How does a small helical protein hold on to a surface that offers both oily side chains and bare backbone? The site considered here, on a bacterial DUF3421 domain-containing protein, mixes a short helix with strands and glycine-containing loops. A binder must cover its nonpolar parts without leaving buried polar groups short of partners.

Target sequence: MWKLSTDICIAMDSPVAGYENNAPGTNKTIPLYIARAKFNGGIHPGKLVYGFGMHIPWGGAEHVCREFEVYVGPVKWVRVKGHEIPLGAVQAGREVDGKLLYVARANFPNGLFLGKAGTHLRKGGSISYQGKEWDVDDYEVLVAE

Starting binder, a 63-residue minibinder: MNIDDLEGLNWDKLPMVAFILFRDIVAPDADYDSEEMKEANKKFYGASKEELRKYIRELLRMQ

Structure prediction before any mutation:
Amino acid sequence: MWKLSTDICIAMDSPVAGYENNAPGTNKTIPLYIARAKFNGGIHPGKLVYGFGMHIPWGGAEHVCREFEVYVGPVKWVRVKGHEIPLGAVQAGREVDGKLLYVARANFPNGLFLGKAGTHLRKGGSISYQGKEWDVDDYEVLVAE
Amino acid sequence: MNIDDLEGLNWDKLPMVAFILFRDIVAPDADYDSEEMKEANKKFYGASKEELRKYIRELLRMQ
Repeated sequence: MWKLSTDICIAMDSPVAGYENNAPGTNKTIPLYIARAKFNGGIHPGKLVYGFGMHIPWGGAEHVCREFEVYVGPVKWVRVKGHEIPLGAVQAGREVDGKLLYVARANFPNGLFLGKAGTHLRKGGSISYQGKEWDVDDYEVLVAE
Repeated sequence: MNIDDLEGLNWDKLPMVAFILFRDIVAPDADYDSEEMKEANKKFYGASKEELRKYIRELLRMQ
């Protein structure tokens, strides 16, 4: 379920889905939330840090989105490789040409980061981190419970 | 939100609640990515649970 508002009731219902260790400016572990935003004619899932922004991977770069929807619902993950999309994968968005996008989550040395998955993506998954888009072929996909 | 709800909140919710209340009560006209909001968020994410609960109680009293 996707909600346009970040009022306190919706934010309280949003599940933590990832984290960033030793985040710049705080040196603390910061929780990451699932969100999606319109971008270049499509709808792209990505990572949200309340108060620092919502980010999506696209075109080799990490993009900040000012308007976004927050995922409010159960978080169940299925590990996949390559372009595999598990049964029950949450359809989180689409490219401008209609190709479906799903929520990806991948392990990095400094955290568990969120992004997008799709059968058309170079390695299957795409994560935004450190200003860049990172292709991943070993990641998790959000599934409906 | 009531004060009893604060006792059940942990690291994954306390900074987020502090940010939302701060934005809505103290800085309703501030730009989301202004330097004021960024500095506030660094403090929220850097604070202890006890500091955050105390601050959230103060914010709730301002309403």

All structures and binding outcomes here are computed, and none has been measured. Each round makes substitutions in the reference, the best binder so far, and is compared with it.

## Round 1

With Met37 to Tyr and Asn41 to Arg, both in the binder's third helix, computed binding goes up greatly. Met37 has no steady contact, whereas Tyr37 lies against target Gly51. Arg41 does what Asn41 did, hydrogen bonding to the Gly51 backbone and touching Gly51 and Phe52. Glycine leaves backbone exposed for a flat ring to cover, which may explain the gain, though either substitution could be responsible. Both enter the reference.

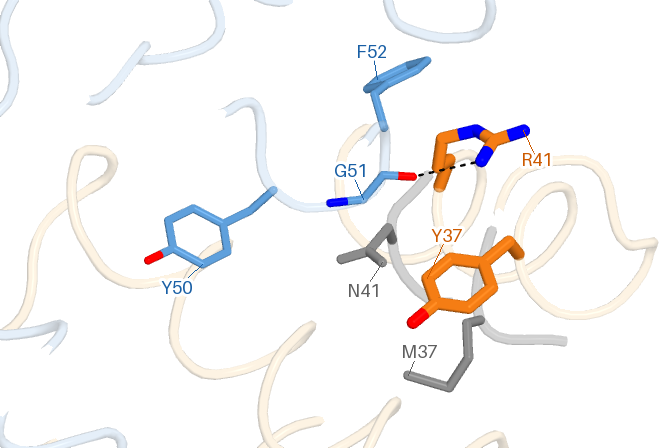
Asn41 to Arg and Met37 to Tyr beside target Tyr50, Gly51 and Phe52, with old side chains gray, new ones orange and target residues blue. These views use one predicted model apiece and draw its polar contacts as dashes; the text goes by what most predictions agree on, which may be fewer bonds.

## Round 2

Lys13 to Val and Met16 to Phe, in the second helix, are strongly disfavored by the calculation. Lys13 had hydrogen bonded to the backbone of target Met12 and Ser14, while Met16 lay against Ala11, Met12 and Tyr50. The variant has no reliable pose. Valine cannot make those side-chain bonds, and a rigid ring may fit poorly where methionine bends.

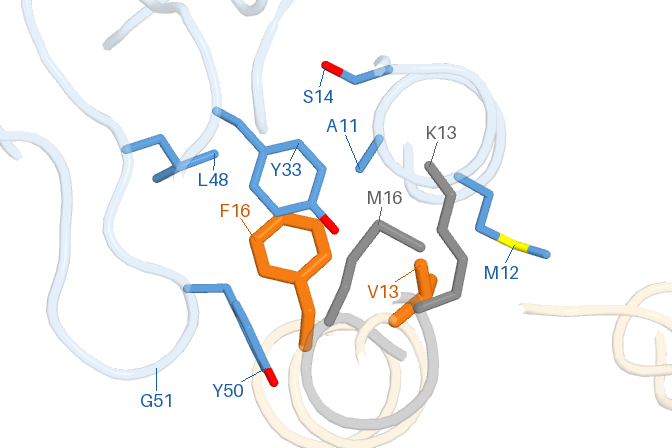
Met16 to Phe and Lys13 to Val near target Ala11, Met12, Ser14 and Tyr50.

## Round 3

Further along that helix, Val17 to Leu and Leu21 to Ala are predicted to impair binding. Leu17 keeps valine's contact with target Ile8 and adds Met12, but Ala21 no longer reaches Ile8. The lost nonpolar cover plausibly outweighs the added contact.

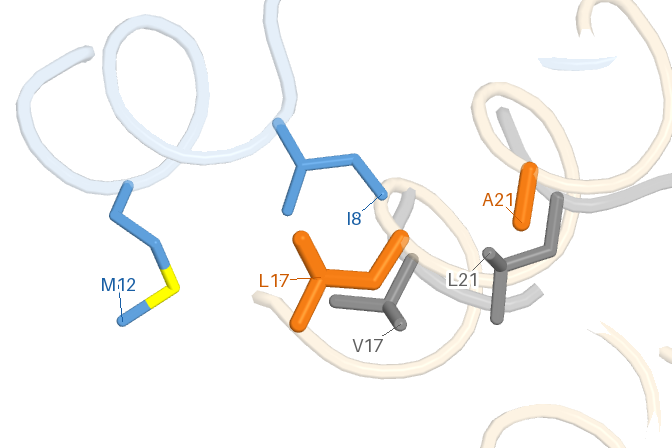
Val17 to Leu and Leu21 to Ala with target Ile8 and Met12.

## Round 4

The modelled interface deteriorates sharply with Met1 to Glu at the N-terminus and Tyr32 to Phe in a loop. In the reference, Met1 touches target Ile8, and Tyr32 covers Gly51, Phe52, Gly53 and Val64. The variant cannot be placed with confidence. A charge beside oily Ile8 could be costly, but this pair alone cannot establish that.

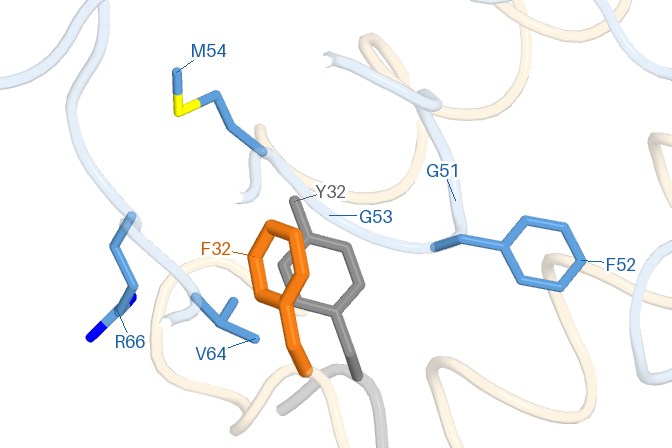
Tyr32 to Phe near target Gly51, Phe52, Gly53 and Val64.

## Round 5

For Trp11 to Tyr and Lys13 to Glu, in the second helix, the predicted effect is strongly negative. Trp11 had only grazed target Lys28, Thr29 and Pro31, and no dependable pose remains. Glutamate cannot donate lysine's hydrogen bonds to backbone carbonyls, though losing tryptophan might also disturb the binder's fold.

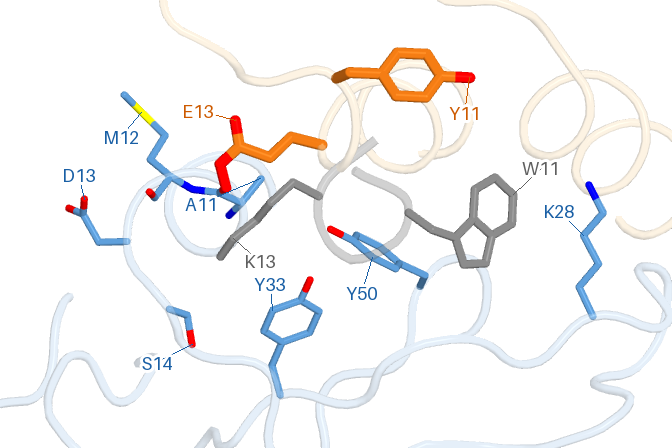
Lys13 to Glu and Trp11 to Tyr near target Met12, Ser14 and Lys28.

## Round 6

Computed binding goes down steeply with Pro15 to Glu and Phe19 to Ala, also in the second helix. Pro15 has no steady contact, but Phe19 rests on target Tyr50 and Gly51. The variant's placement is uncertain, and removal of that ring is the more obvious suspect.

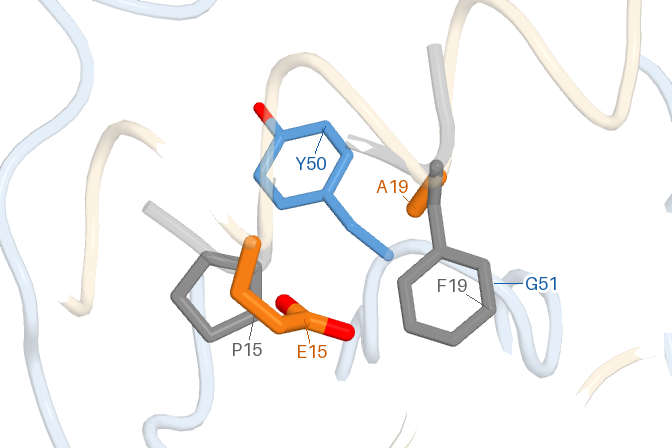
Phe19 to Ala and Pro15 to Glu beside target Tyr50 and Gly51.

## Round 7

The calculation strongly disfavors Ile3 to Gly in the first helix together with Arg41 to Lys. Ile3 makes no lasting target contact, while Arg41 bonds to target Gly51. No trustworthy pose emerges. Glycine may loosen the helix, or lysine may replace arginine's flat guanidinium group poorly.

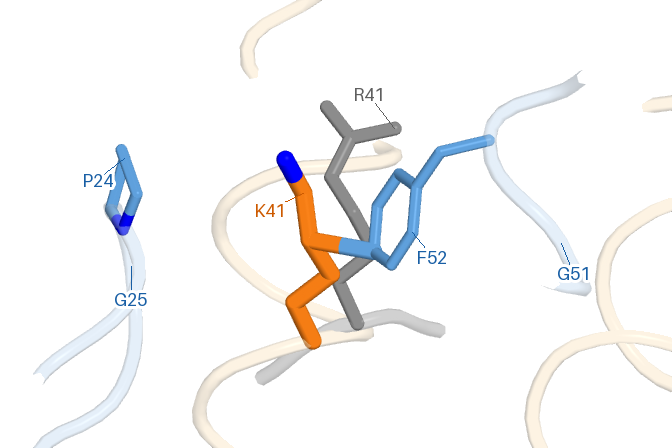
Arg41 to Lys near target Gly51 and Phe52.

## Round 8

With Pro15 to Ile and Tyr32 to Phe, the modelled interface improves greatly. Ile15 just brushes target Tyr50, and Phe32 covers the same four residues as tyrosine did. A backbone hydrogen bond from binder Ala47 to target Lys28 is lost. These contacts do little to explain the gain, although removing proline may steady the second helix. Phe32 also appeared in round 4, which casts suspicion on Glu1 there. Ile15 and Phe32 join the reference.

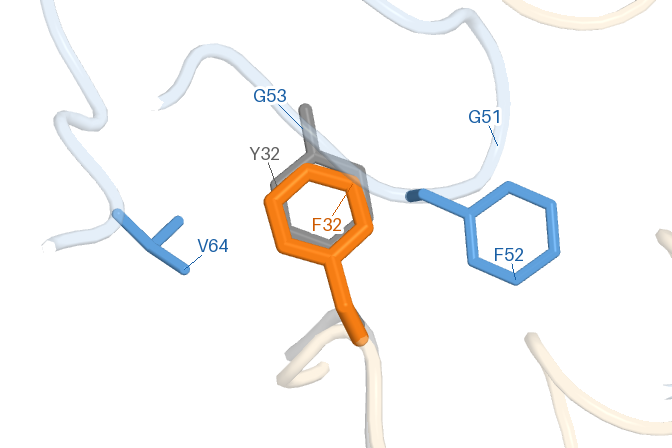
Tyr32 to Phe against target Gly51, Phe52, Gly53 and Val64.

## Round 9

Asp12 to Lys and Lys13 to Tyr, in the second helix, leave computed binding about level, so the reference stays. Position 12 shifts its contact from target Pro31 to Val16. Tyr13 still touches target Met12 but drops the backbone hydrogen bond, suggesting that this bond is dispensable.

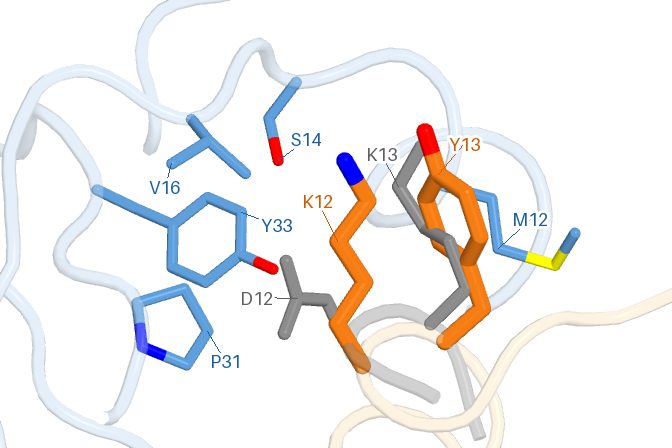
Asp12 to Lys and Lys13 to Tyr near target Met12, Val16 and Pro31.

## Round 10

Arg41 to Phe and Tyr45 to Ile, in the third helix, are predicted to impair binding severely. Phe41 touches target Thr26, Tyr50 and Phe52 but loses the bond to Gly51. Tyr45 had spanned Thr26, Ile30 and Phe52 and bonded to the Tyr50 backbone, whereas Ile45 touches Tyr50 and makes a backbone bond to Lys28. Binder Asp12 and Lys13 gain hydrogen bonds, while Phe19, Ile20 and Phe32 each lose a contact. The binder seems to settle into a poorer fit.

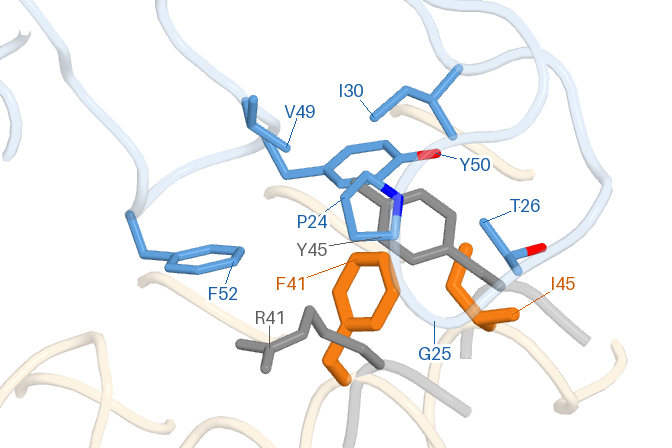
Tyr45 to Ile and Arg41 to Phe near target Thr26, Ile30, Tyr50 and Phe52.

## Round 11

The predicted effect of Met16 to Ile and Phe32 to Glu is neutral, and neither is kept. Ile16 retains the current contacts with target Ala11, Tyr33 and Tyr50 and adds Met12. Glu32 gives up Gly51 and Val64 but forms a salt bridge with target Arg66, perhaps trading nonpolar cover for charge pairing.

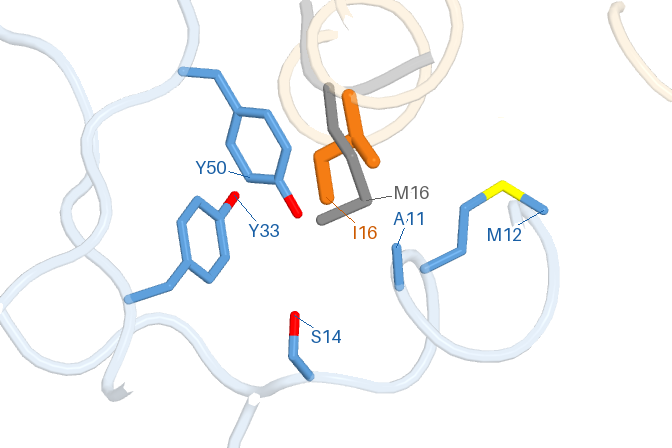
Met16 to Ile among target Ala11, Met12, Tyr33 and Tyr50.

## Round 12

Computed binding goes down with Leu9 to Tyr, in a loop, and Phe19 to Leu. Position 9 still touches target Met12, position 19 still touches Tyr50 and Gly51, and binder Ala47 regains its bond to target Lys28. The contacts offer no clear cause, but leucine may cover this patch less well than a flat ring.

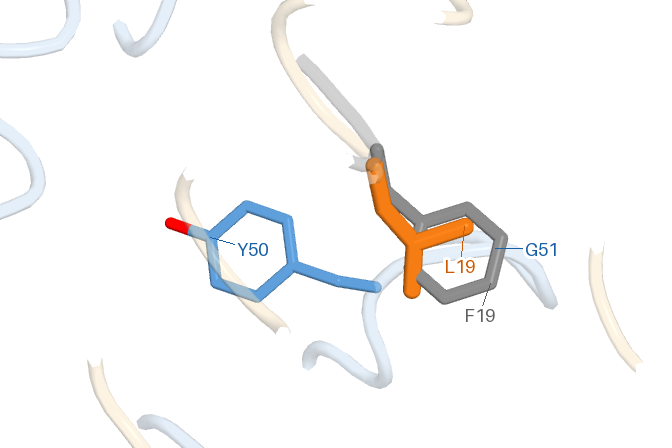
Phe19 to Leu beside target Tyr50 and Gly51.

## Round 13

When Phe19 to Leu is paired with Arg41 to Gln, the modelled interface deteriorates badly. Both original residues touch target Gly51, and the variant finds no convincing pose. Altering two neighbors of that glycine at once may be more than the interface tolerates.

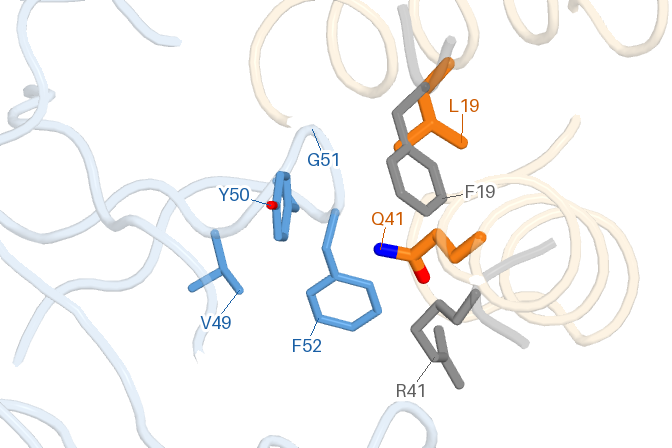
Arg41 to Gln and Phe19 to Leu around target Tyr50, Gly51 and Phe52.

## Round 14

Asp12 to Leu and Phe19 to Trp are heavily disfavored by the calculation. Leu12 still meets target Pro31, and Trp19 still meets Tyr50 and Gly51, so the contacts leave the drop unexplained. Tryptophan may be too bulky, or the helix may miss an aspartate near its start.

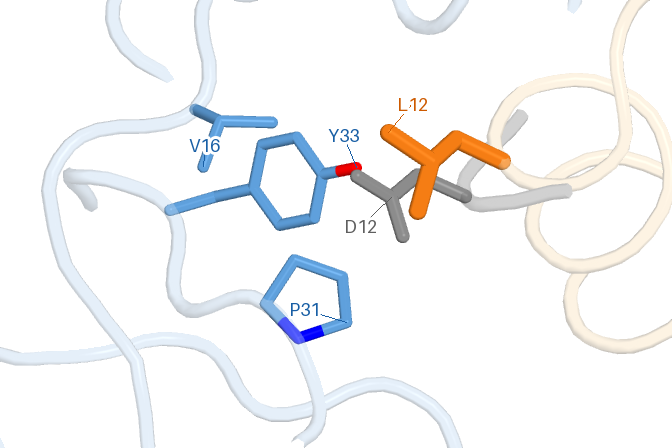
Asp12 to Leu near target Val16, Pro31 and Tyr33.

## Round 15

Leu9 to Lys and Tyr45 to Asn have a large negative predicted effect. Lys9 keeps contact with target Met12, and binder Ile15 picks up target Pro31. Asn45, however, reaches only Thr26, losing Ile30, Phe52 and the bond to Tyr50. As in round 10, a smaller residue seems unable to span this patch.

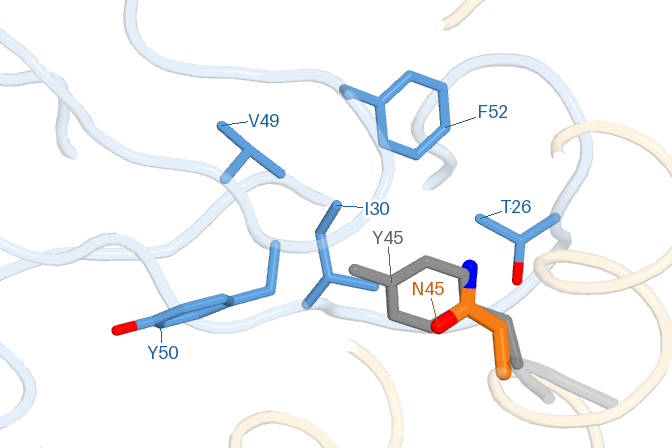
Tyr45 to Asn near target Thr26, Ile30, Tyr50 and Phe52.

## Round 16

With Ile20 to Leu in the second helix and Ala30 to Asn in a loop, computed binding holds steady and the reference is retained. Leu20 preserves contact with target Ile8 and Tyr50. Asn30 bonds to the backbone of target Arg66, which alanine only skimmed. Binder Arg23 and Ala47 gain bonds to target Ser5 and Lys28, and binder Asp31 leans on Arg66. Such polar contacts may merely replace bonds to water.

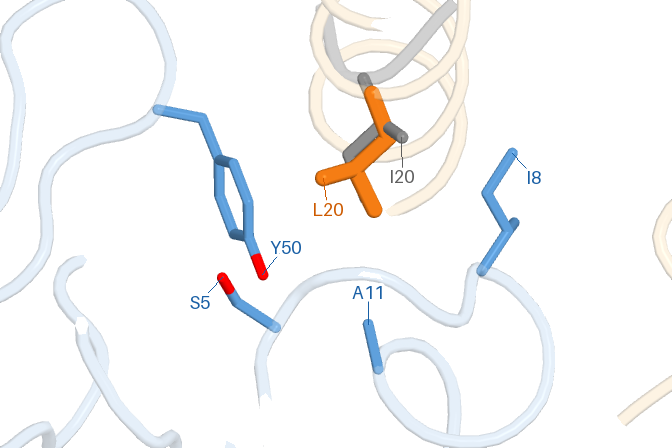
Ile20 to Leu near target Ile8 and Tyr50.

## Round 17

The calculation is essentially indifferent to Lys13 to Tyr with Tyr45 to Phe, so neither is adopted. Tyr13 touches target Met12, Val16 and Tyr33 and bonds to the backbone of Ser14 and Val16. Phe45 loses the bond to Tyr50 but still spans Thr26, Ile30 and Phe52. The ring appears to matter more than its hydroxyl, unless Tyr13 is compensating.

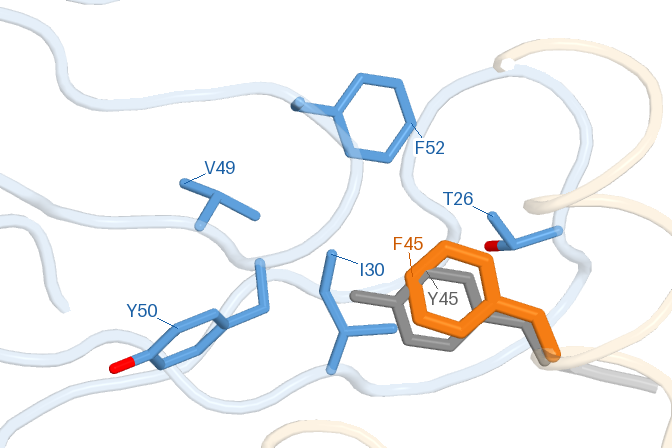
Tyr45 to Phe against target Thr26, Ile30 and Phe52.

## Round 18

Met16 to Glu and Arg41 to Gln leave predicted binding much the same, and the reference stands. Glu16 keeps methionine's contacts and hydrogen bonds to target Ser14, Tyr33 and Tyr50, whose hydroxyls may offset the cost of burying a charge. Gln41 preserves arginine's contacts, including the Gly51 bond, so a positive charge seems optional there. Binder Lys13 also gains a bond to target Ser14, and Tyr45 a contact with target Tyr50.

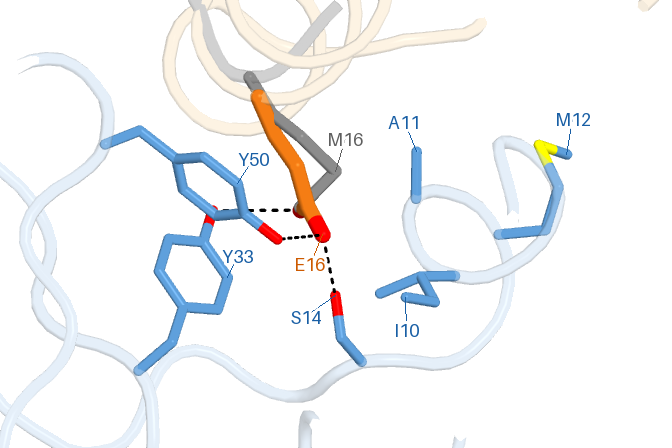
Met16 to Glu among target Ala11, Ser14, Tyr33 and Tyr50.

## Round 19

For Met1 to Lys and Leu9 to Met, the modelled interface neither improves nor deteriorates appreciably. Lys1 loses methionine's glancing contact with target Ile8 and Met12, while Met9 rests on Met12 as leucine did. The terminus apparently contributes little to this reference, which is kept.

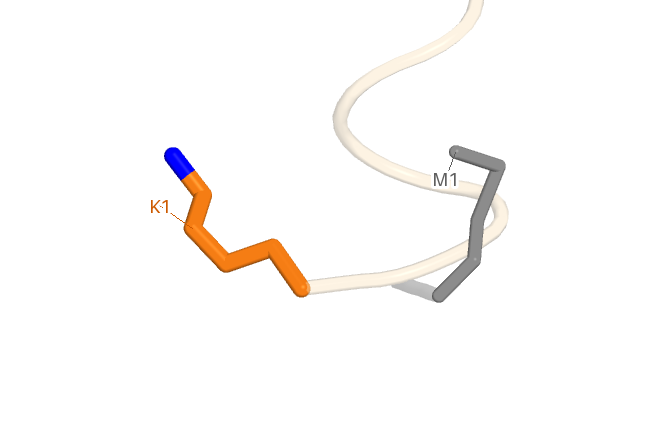
Met1 to Lys, with the old binder laid onto the new pose and no target residue close enough to draw.

## What the target wants

The best design overall comes from round 8 and carries Pro15 to Ile, Tyr32 to Phe, Met37 to Tyr and Asn41 to Arg. Its interface is modelled with confidence, and its computed binding is far above that of the starting binder.

Final sequence: MNIDDLEGLNWDKLIMVAFILFRDIVAPDADFDSEEYKEARKKFYGASKEELRKYIRELLRMQ

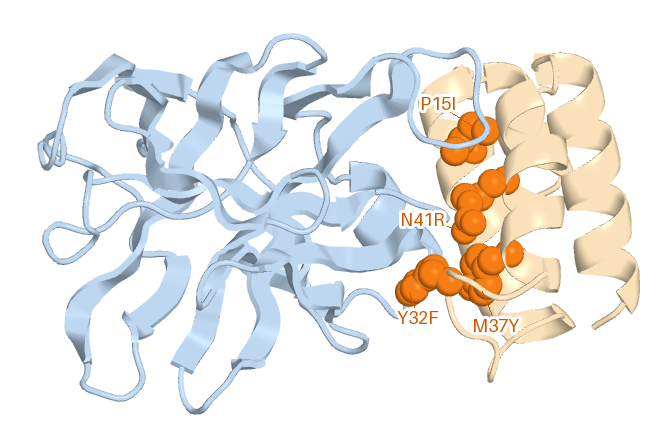
The final complex, with the target pale blue, the binder pale orange and side chains that differ from the start as orange spheres.

The predictions favor rings around the target's Tyr50 to Gly53 stretch, supplied by binder Phe19, Phe32, Tyr37 and Tyr45. Every variant replacing Phe19 fares worse, while position 45 accepts Phe and position 32 accepts Glu, which pairs with target Arg66. Position 41 appears to suit a hydrogen-bond donor for the Gly51 backbone, such as Arg or Gln, although that is no guarantee.

Against the target's helix, the predictions favor nonpolar side chains at binder positions 9, 20 and 21, covering target Met12 and Ile8. Position 13 accepts Lys or Tyr, position 16 accepts Met, Ile or Glu, and the best design has Ile rather than Pro at 15.

Since substitutions always come in pairs, individual blame is tentative. The calculations nonetheless argue against shrinking positions 19, 21 or 45, placing Trp at 19, Phe at 16 or 41, or Val or Glu at 13, and counting on extra polar contacts alone to improve binding.